Engineer: This site mixes exposed nonpolar side chains with acidic and basic ones, so a binder has to cover greasy patches without stranding charges. The target is an archaeal asymmetrical bis(5'-nucleosyl)-tetraphosphatase, and the binder is an antibody Fv.

Target: MVYGSEKILRCEKSCGAIVYRIEKEEIHILLVQMNRGHWSFPKGNIKRSETEDQTALRELKEETNLEIEIFDGFKQPVSFLSETNTLKDVIYILAKPKSLIIHRQETEIRSIHWFKFEEALDILTYDKDNEILKKALLRINDIQRIL

Starting Fv: VH: DVQLQESGPSLVKPSQTLSLTCSVTGDSGGYFPPSWIRKFPGNRLEYMGYVPDEENKNYNPSLKSRISITRDTSKNQYYLDLNSVTTEDTATYYCANRRLSYWGQGTLVTVSA VL: DIVLTQSPATLSVTPGNSVSLSCRASQSVGSWLHWYQQKSHESPRLLIKAASILVSGIPSRFSGSGSGTDFTLSINSVETEDFGMYFCQQYQSNPYTFGGGTKLEIK

Predicted starting complex, target first:
């Protein structure tokens, strides 16, 4: 299997969530810092028998202890090739927390933090995540207008 | 408070490598790797690039064969190298945060024989 | 690359009058557009973020509007300290790009 001009050695599929909440009329976004040092949305590999939504729910619980409620109508794919020629496909959903009690999974996560939306745009390490967050804002605004 | 300061030579000869340092204070966690921007005589601004880690190099395509951005995380310093410069690379060079909402003071680099 | 076209290139105004500066994008940038002021020998100063949000500490006579491809920076009752260069900048997609600028000068 080929991605652009590169030969693919492995494929991985992950699902994660952009989790937001409103505090004092400002959007806050949940970001995690991986042990390697980069900041991203929480995500993890899909297990053989899971749907994308089930994966997001499980990974959020494992990595952050958050239980989340998924908003329909937002699924954002991103694909990239790692230095080890692994094709990484990630699907991000949009969600809100059911509770605010956070406990990080120390084996994978260095830090977990709620950032104001504009701060999240600064802190996200990769352009692809930044682009997805910008798309999420449009959906968040639509949701908040109805609520 | 995060602060950014550019440093390096003010004069570089054609065909040499232009090398600049962005020193970052107030970001001990390394959360905010800077972007590099330059302003030419005549007020044209050009975004140069941003490198959050070794696997993600986001260079302006116009520069990608000549530009290298690296870092020393122990010193919280970031390095811009621009190879094979010409007089057209004379500009004021800035580092700024990712969203370009705050900028260093800038340093003028003149490329001249 | 997304091209930003600013007009006019130069705008002469008597202090006390109001002005509008235009920035047009070659394709949609959503709301992801900054406006800067830059005076001689200074770094760019962010005035307006995300097309319309006034930056803390910037005088309320500055405002921004627009989305997609057409954007406007407005200065109500120009003061002598406002003369200088004004740039728009998109951060919708890489490479980020800047407009060519509008010079605001005394009439």
């Amino acid at each position: 299997m080929v991605y652009g001009s590169e030969k693919i050695l492995r494929c991985e599929k992950s699902c994660g969530a952009i989790v937001y909440r409103i505090e004092k009329e400002e959007i806050h976004i949940l970001l995690v810092q991986m042990n390697r040092g980069h900041w991203s949305f929480p995500k993890g590999n899909i297990k053989r028998s899971e749907t994308e939504d089930q994966t997001a729910l499980r990974e959020l619980k494992e990595e952050t202890n958050l239980e989340i409620e998924i908003f329909d109508g937002f699924k954002q794919p991103v694909s990239f090739l790692s230095e080890t020629n692994t094709l990484k496909d990630v699907i991000y959903i949009l969600a809100k927390p059911k509770s605010l009690i956070i406990h990080r999974q120390e084996t994978e996560i260095r830090s977990i933090h709620w950032f104001k939306f504009e701060e999240a745009l600064d802190i996200l390490t990769y352009d692809k995540d930044n682009e997805i967050l910008k798309k999420a804002l449009l959906r968040i605004n639509d949701i908040q207008r109805i609520l | 408070d995060v602060q950014l300061q550019e440093s390096g030579p003010s004069l570089v000869k054609p065909s040499q490598t232009l090398s600049l340092t962005c020193s970052v204070t107030g970001d001990s966690g390394g959360y905010f790797p800077p972007s590099w921007i330059r302003k030419f005589p005549g007020n044209r601004l050009e975004y140069m690039g941003y490198v959050p880690d070794e696997e993600n190099k986001n260079y302006n395509p116009s520069l990608k064969s000549r530009i290298s951005i690296t870092r020393d995380t122990s010193k919280n310093q970031y390095y811009l190298d621009l190879n094979s410069v010409t007089t057209e690379d004379t500009a004021t060079y800035y580092c700024a945060n990712r969203r370009l909402s705050y900028w260093g003071q800038g340093t003028l680099v003149t490329v001249s024989a | 690359d997304i091209v930003l076209t600013q007009s006019p290139a130069t705008l002469s105004v008597t202090p006390g009058n109001s002005v509008s500066l235009s920035c047009r994008a070659s394709q949609s940038v959503g709301s992801w557009l900054h406006w800067y002021q830059q005076k001689s020998h200074e770094s760019p100063r962010l005035l307006i973020k995300a097309a319309s949000i006034l930056v803390s500490g910037i005088p309320s006579r500055f405002s921004g509007s627009g989305s997609g491809t057409d954007f406007t920076l407005s200065i109500n009752s120009v003061e002598t300290e406002d003369f200088g260069m004004y740039f728009c900048q998109q951060y919708q997609s890489n490479p980020y790009t800047f407009g060519g600028g509008t010079k605001l000068e005394i009439k």

Analyst: Every structure and binding outcome here is a prediction from modelling, with nothing measured. Numbering is sequential along each chain; H: and L: mark heavy and light residues, and target residues have no prefix.

Engineer: The starting Fv is the current lead. Which way does binding move with H:Y50→W, H:D53→E, H:E55→Y and L:W32→Y?

Analyst: Downward, most likely, with no reliable pose. In the lead, CDR-H2 hydrogen-bonds to the T125 backbone through H:Y50 and pairs with R36 through H:D53. Larger side chains may disturb that fit, but no single mutation can be blamed.

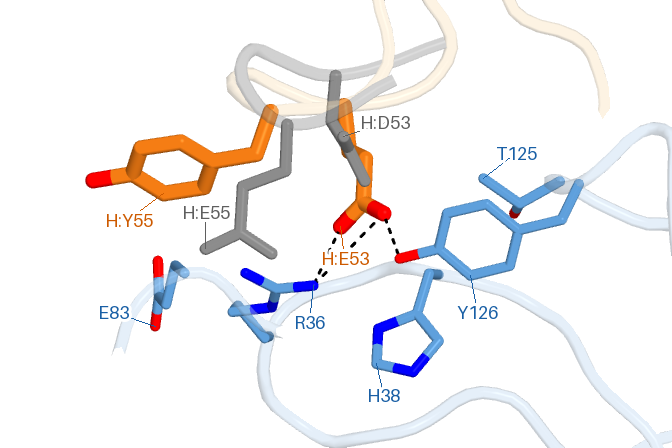
H:D53→E and H:E55→Y near R36, E83 and Y126, with old side chains gray, new ones orange and target residues blue. Dashes in these pictures mark polar contacts in a single prediction; the text counts only contacts that most of the models share.

Engineer: Is H:R98→K, in CDR-H3, better, worse or the same?

Analyst: Far better, by prediction, and it becomes the current lead. Lysine keeps the D127 salt bridge and L124 backbone hydrogen bond, trading the bond to T125 for one to N130. H:N58 also gains a bond to D127. The compact ammonium group may fit this polar spot better than guanidinium.

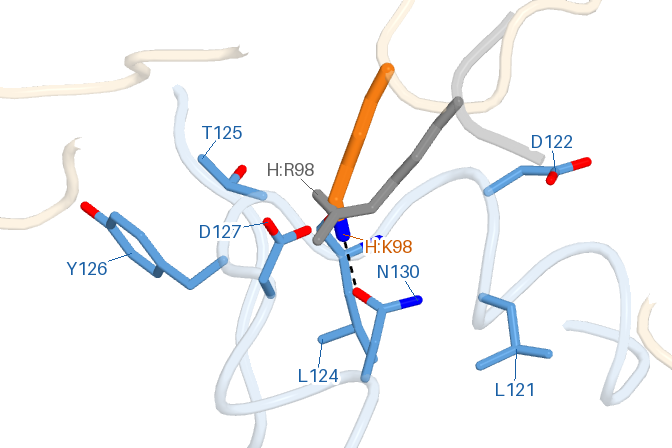
H:R98→K beside L124, T125, D127 and N130.

Engineer: Would swapping in H:N58→H and L:W32→R improve our hit?

Analyst: No, it is a large predicted setback, without a dependable pose. H:N58 bonds to D127 in the lead, while L:W32 covers F117, L121, K134 and L137. Arginine probably suits that greasy, lysine-flanked patch poorly, though the histidine could also contribute.

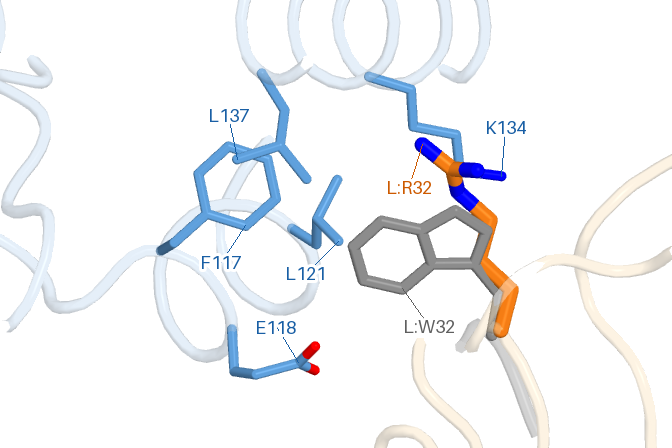
L:W32→R, laid onto the lead's pose, near F117, K134 and L137.

Engineer: Could H:R99→D with L:W32→M give a tighter hold?

Analyst: No, the modelled hold is looser. Arginine lies against L121 and D122, whereas aspartate puts a like charge beside D122. Methionine loses tryptophan's contacts with L121 and L137, and the H:K98 salt bridge disappears. Repulsion and thinner packing are both plausible causes.

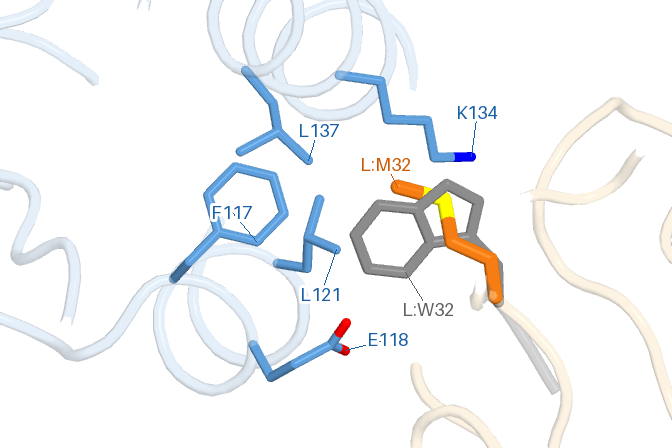
L:W32→M near F117, L121, K134 and L137.

Engineer: Is combining H:Y50→S, H:N58→L, H:R99→L and L:Y91→N neutral?

Analyst: No, it is predicted to be strongly detrimental, and placement becomes uncertain. In the lead these residues hydrogen-bond to T125, D127, L121 and K134, respectively. Leucine side chains cannot make such bonds, and serine has little reach, so several anchors may go together.

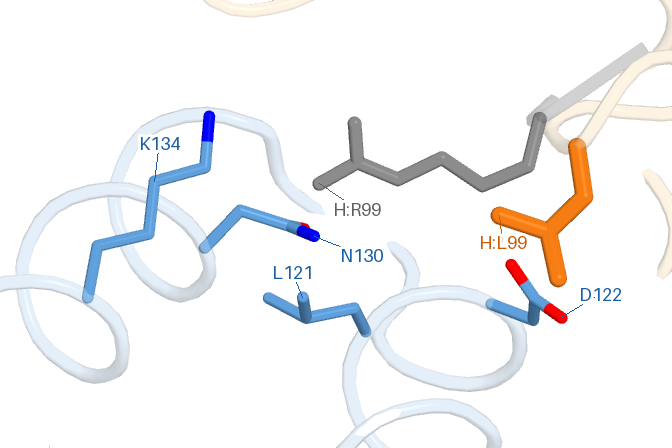
H:R99→L, laid onto the lead's pose, near L121 and D122.

Engineer: Where do H:D53→N and H:R99→K take binding?

Analyst: Most likely far downward, with no trustworthy pose. Asparagine lacks the charge that pairs H:D53 with R36, and lysine may not reproduce arginine's bond to the L121 backbone. Those contacts hardly explain so large a drop.

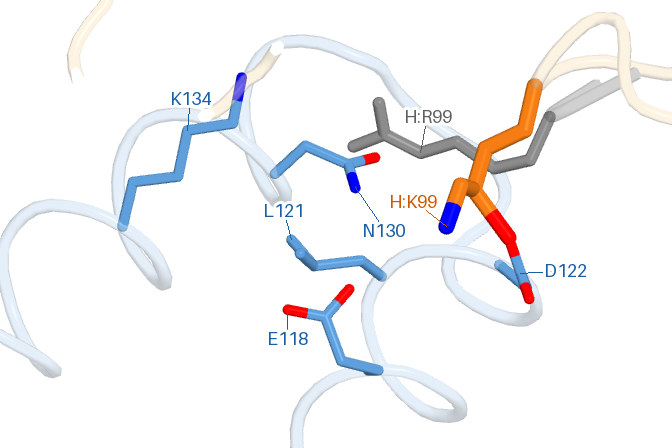
H:R99→K near L121, D122 and K134.

Engineer: How does the variant with H:Y31→P, H:D53→E, H:E55→D and H:R99→E compare?

Analyst: It is predicted to be far worse, and its position is unresolved. Proline removes a ring resting on G37, H38 and T125, and the acid swaps change the reach toward R36 and E83. Glutamate at H:99 might repel D122, as suspected for aspartate.

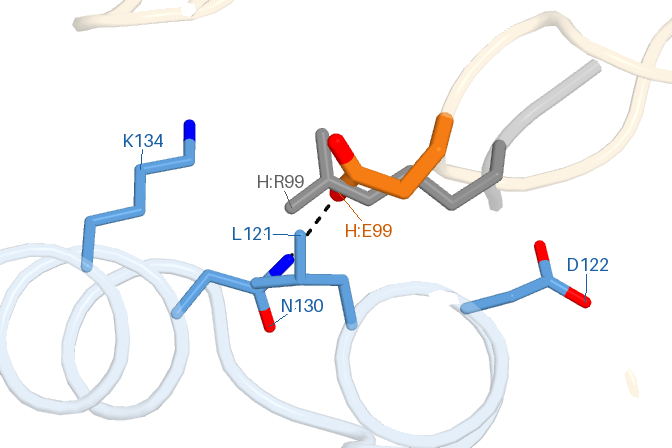
H:R99→E near L121, D122 and K134.

Engineer: Would H:G29→F, H:F32→I, L:G30→Y and L:W32→F improve our hit?

Analyst: Yes, a predicted improvement, and all are carried forward. Both glycines contribute little contact. Now H:F29 nestles against W39, H113, F115 and I123, with backbone hydrogen bonds to Q33 and W39, while L:Y30 reaches L138. L:F32 retains F117, K134 and L137, and H:I32 only grazes the target. Extra nonpolar burial plausibly outweighs the lost R36 salt bridge, though the credit cannot be divided.

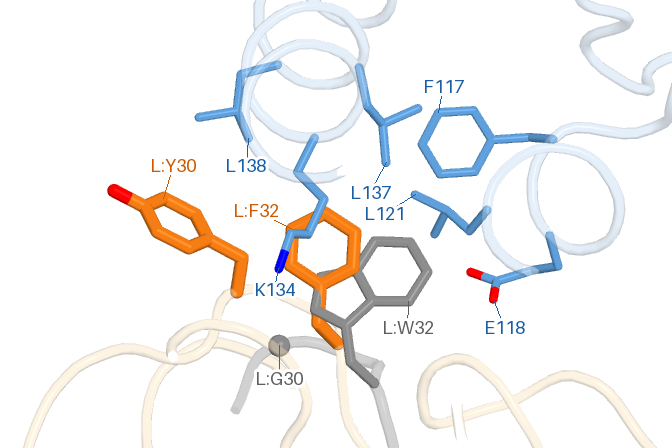
L:W32→F and L:G30→Y near F117, K134, L137 and L138.

Engineer: Could H:I32→V, H:Y50→T, H:E54→R and L:F32→R tighten the hold?

Analyst: No, a much looser hold is expected, with no credible pose. H:I32 and H:E54 are peripheral in the lead, so the likelier causes are losing the H:Y50 ring from T125 and D127 and putting arginine beside K134.

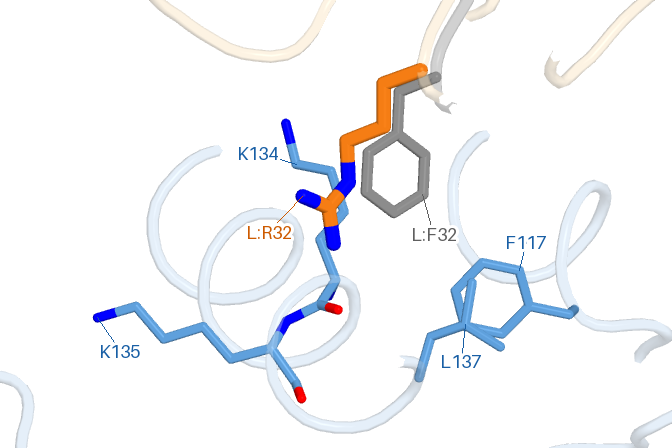
L:F32→R, laid onto the lead's pose, near F117, K134 and L137.

Engineer: Is L:Y91→T, in CDR-L3, neutral?

Analyst: No, it is computed to be detrimental. The backbone bond to K134 survives, but tyrosine's hydrogen bond to E118 goes, and L:F32 slips off L137. Threonine has a hydroxyl too, but apparently cannot reach as far.

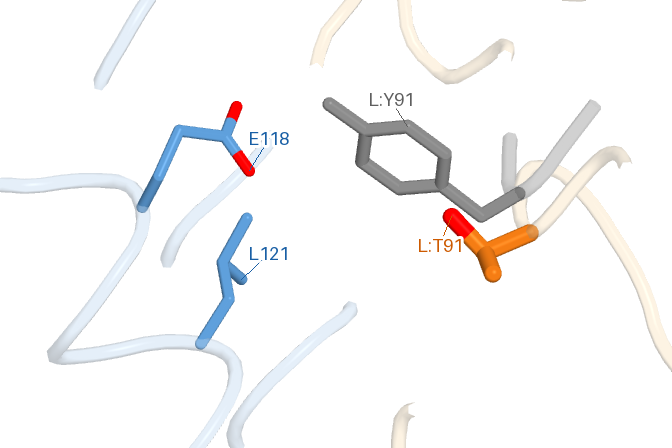
L:Y91→T near E118 and L121.

Engineer: Which way does binding go with H:F29→Q, H:E55→K, H:S101→N and L:F32→V?

Analyst: Steeply downward, in the prediction, and the pose shifts. H:K55 replaces an acid beside E83 and finds a salt bridge with E6. But H:Q29 leaves the W39 patch, L:V32 leaves the F117 patch, and H:N101 makes no lasting contact. New charge pairs seemingly cannot repay the lost aromatic packing.

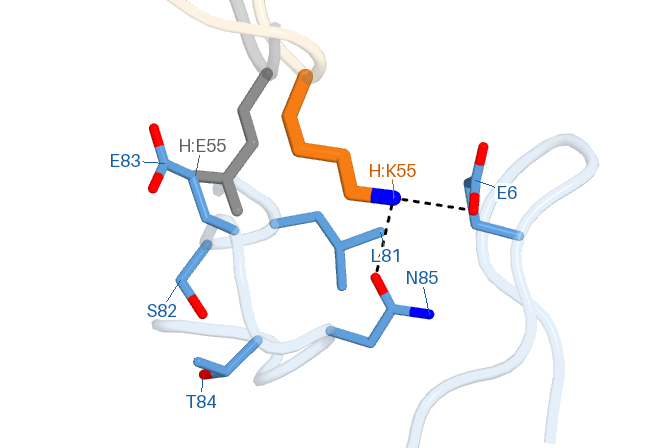
H:E55→K near E6, E83 and N85.

Engineer: Is H:R99→T better, worse or the same?

Analyst: Better, by prediction, so it joins the current lead. In the previous lead, arginine forms salt bridges with E118 and D122. Threonine gives those up, keeps the packing on L121 and D122, and hydrogen-bonds to D122 through both side chain and backbone. A short, neutral donor may cost less to immobilize and desolvate.

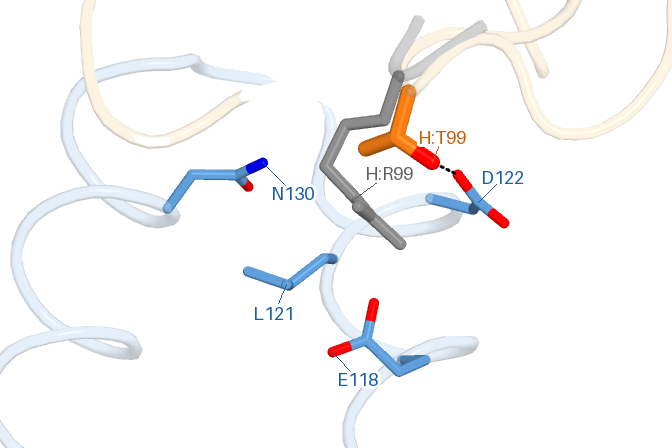
H:R99→T near E118, L121 and D122.

Engineer: Would swapping in H:Y31→R, in CDR-H1, be an improvement?

Analyst: No, it is a lateral change in the model, and the lead stays. Tyrosine now only brushes Q33 and G37, and arginine finds no stable partner, so there seems little to lose here.

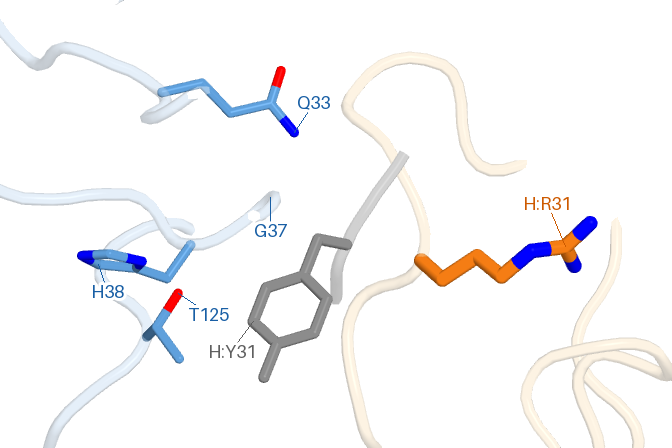
H:Y31→R near Q33, G37 and H38.

Engineer: Could H:I32→G, H:Y50→G, H:N56→I and L:Y91→R make it hold tighter?

Analyst: No, the predicted hold is far looser and the pose unreliable. The glycines remove side chains that meet I123, T125 and D127, and isoleucine alters the contact with Y126. Arginine replaces a tyrosine fitted against E118 and L121, near positive K134. Any of these could matter.

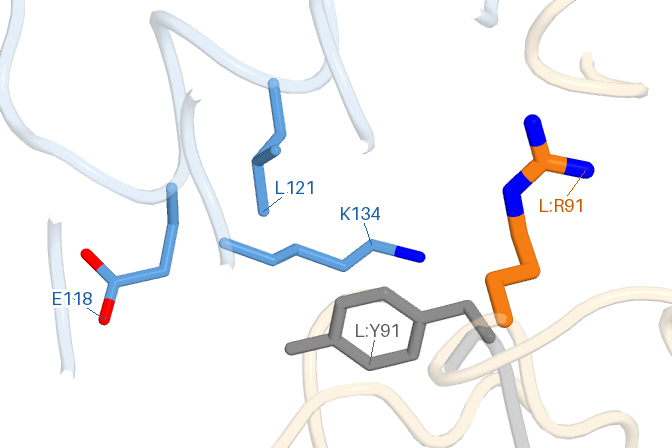
L:Y91→R near E118, L121 and K134.

Engineer: Are H:P52→A and H:N97→R neutral together?

Analyst: No, they are predicted to be beneficial, and both are kept. Alanine preserves proline's packing on T125 and Y126. Arginine rests against D122 in place of asparagine's hydrogen bond, and H:K98 gains a salt bridge with D127. More positive charge near these acids may help, but neither mutation is isolated.

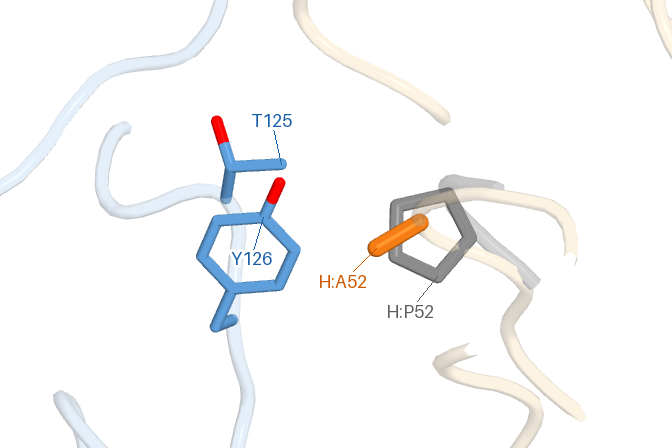
H:P52→A beside T125 and Y126.

Engineer: Where does binding move with H:Y50→F, H:N56→R, H:S101→T and L:Y30→R?

Analyst: Probably nowhere, so the lead stands. Phenylalanine loses the T125 hydrogen bond but lies against D127. H:R56 adds a bond to Y126, H:T101 keeps serine's bond to D122, and L:R30 retains L138 while bonding to the K134 backbone. Gains and losses may cancel.

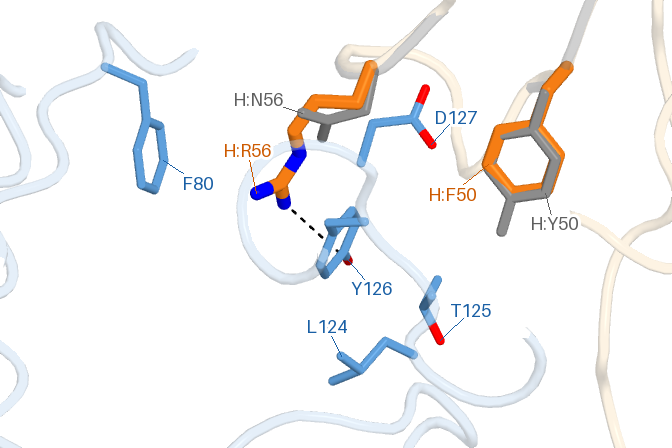
H:Y50→F and H:N56→R near T125, Y126 and D127.

Engineer: Is L:Y91→A better, worse or the same?

Analyst: Worse, by prediction. The backbone still bonds to K134, but the E118 hydrogen bond and the packing on E118 and L121 vanish. Together with the threonine result, this suggests that tyrosine's side chain matters.

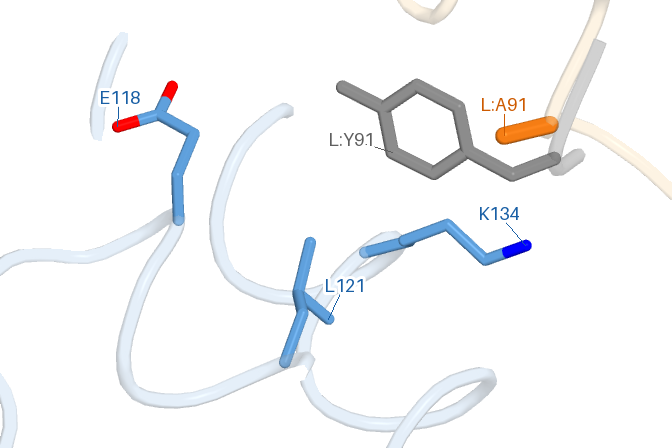
L:Y91→A near E118, L121 and K134.

Engineer: Which design is best overall?

Analyst: The lead from step 15, predicted to bind far better than the start, with a confidently modelled interface. It carries H:G29→F, H:F32→I, H:P52→A, H:N97→R, H:R98→K, H:R99→T, L:G30→Y and L:W32→F.

Final Fv: VH: DVQLQESGPSLVKPSQTLSLTCSVTGDSFGYIPPSWIRKFPGNRLEYMGYVADEENKNYNPSLKSRISITRDTSKNQYYLDLNSVTTEDTATYYCARKTLSYWGQGTLVTVSA VL: DIVLTQSPATLSVTPGNSVSLSCRASQSVYSFLHWYQQKSHESPRLLIKAASILVSGIPSRFSGSGSGTDFTLSINSVETEDFGMYFCQQYQSNPYTFGGGTKLEIK

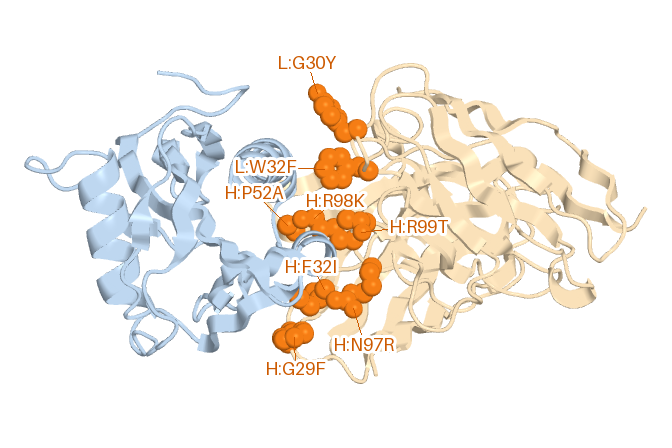
The final complex, with the target pale blue, the binder pale orange and side chains that differ from the start as orange spheres.

Engineer: What does this target want from a binder?

Analyst: The predictions favor a polar center flanked by aromatic packing. Single mutations give the clearest evidence: lysine at H:98 for D127 and N130, threonine at H:99 for D122, and tyrosine at L:91 for E118 and L121. Combined mutations support phenylalanine at H:29 against W39 and F115, an aromatic at L:32 against F117 and L137, and a long side chain at L:30 over L138. H:50 appears to suit tyrosine or phenylalanine, while H:31 tolerates arginine.

The predictions disfavor small side chains at L:91. Less certainly, because other mutations accompany them, they argue against acids at H:99, small residues at H:50, and arginine or aliphatic residues at L:32.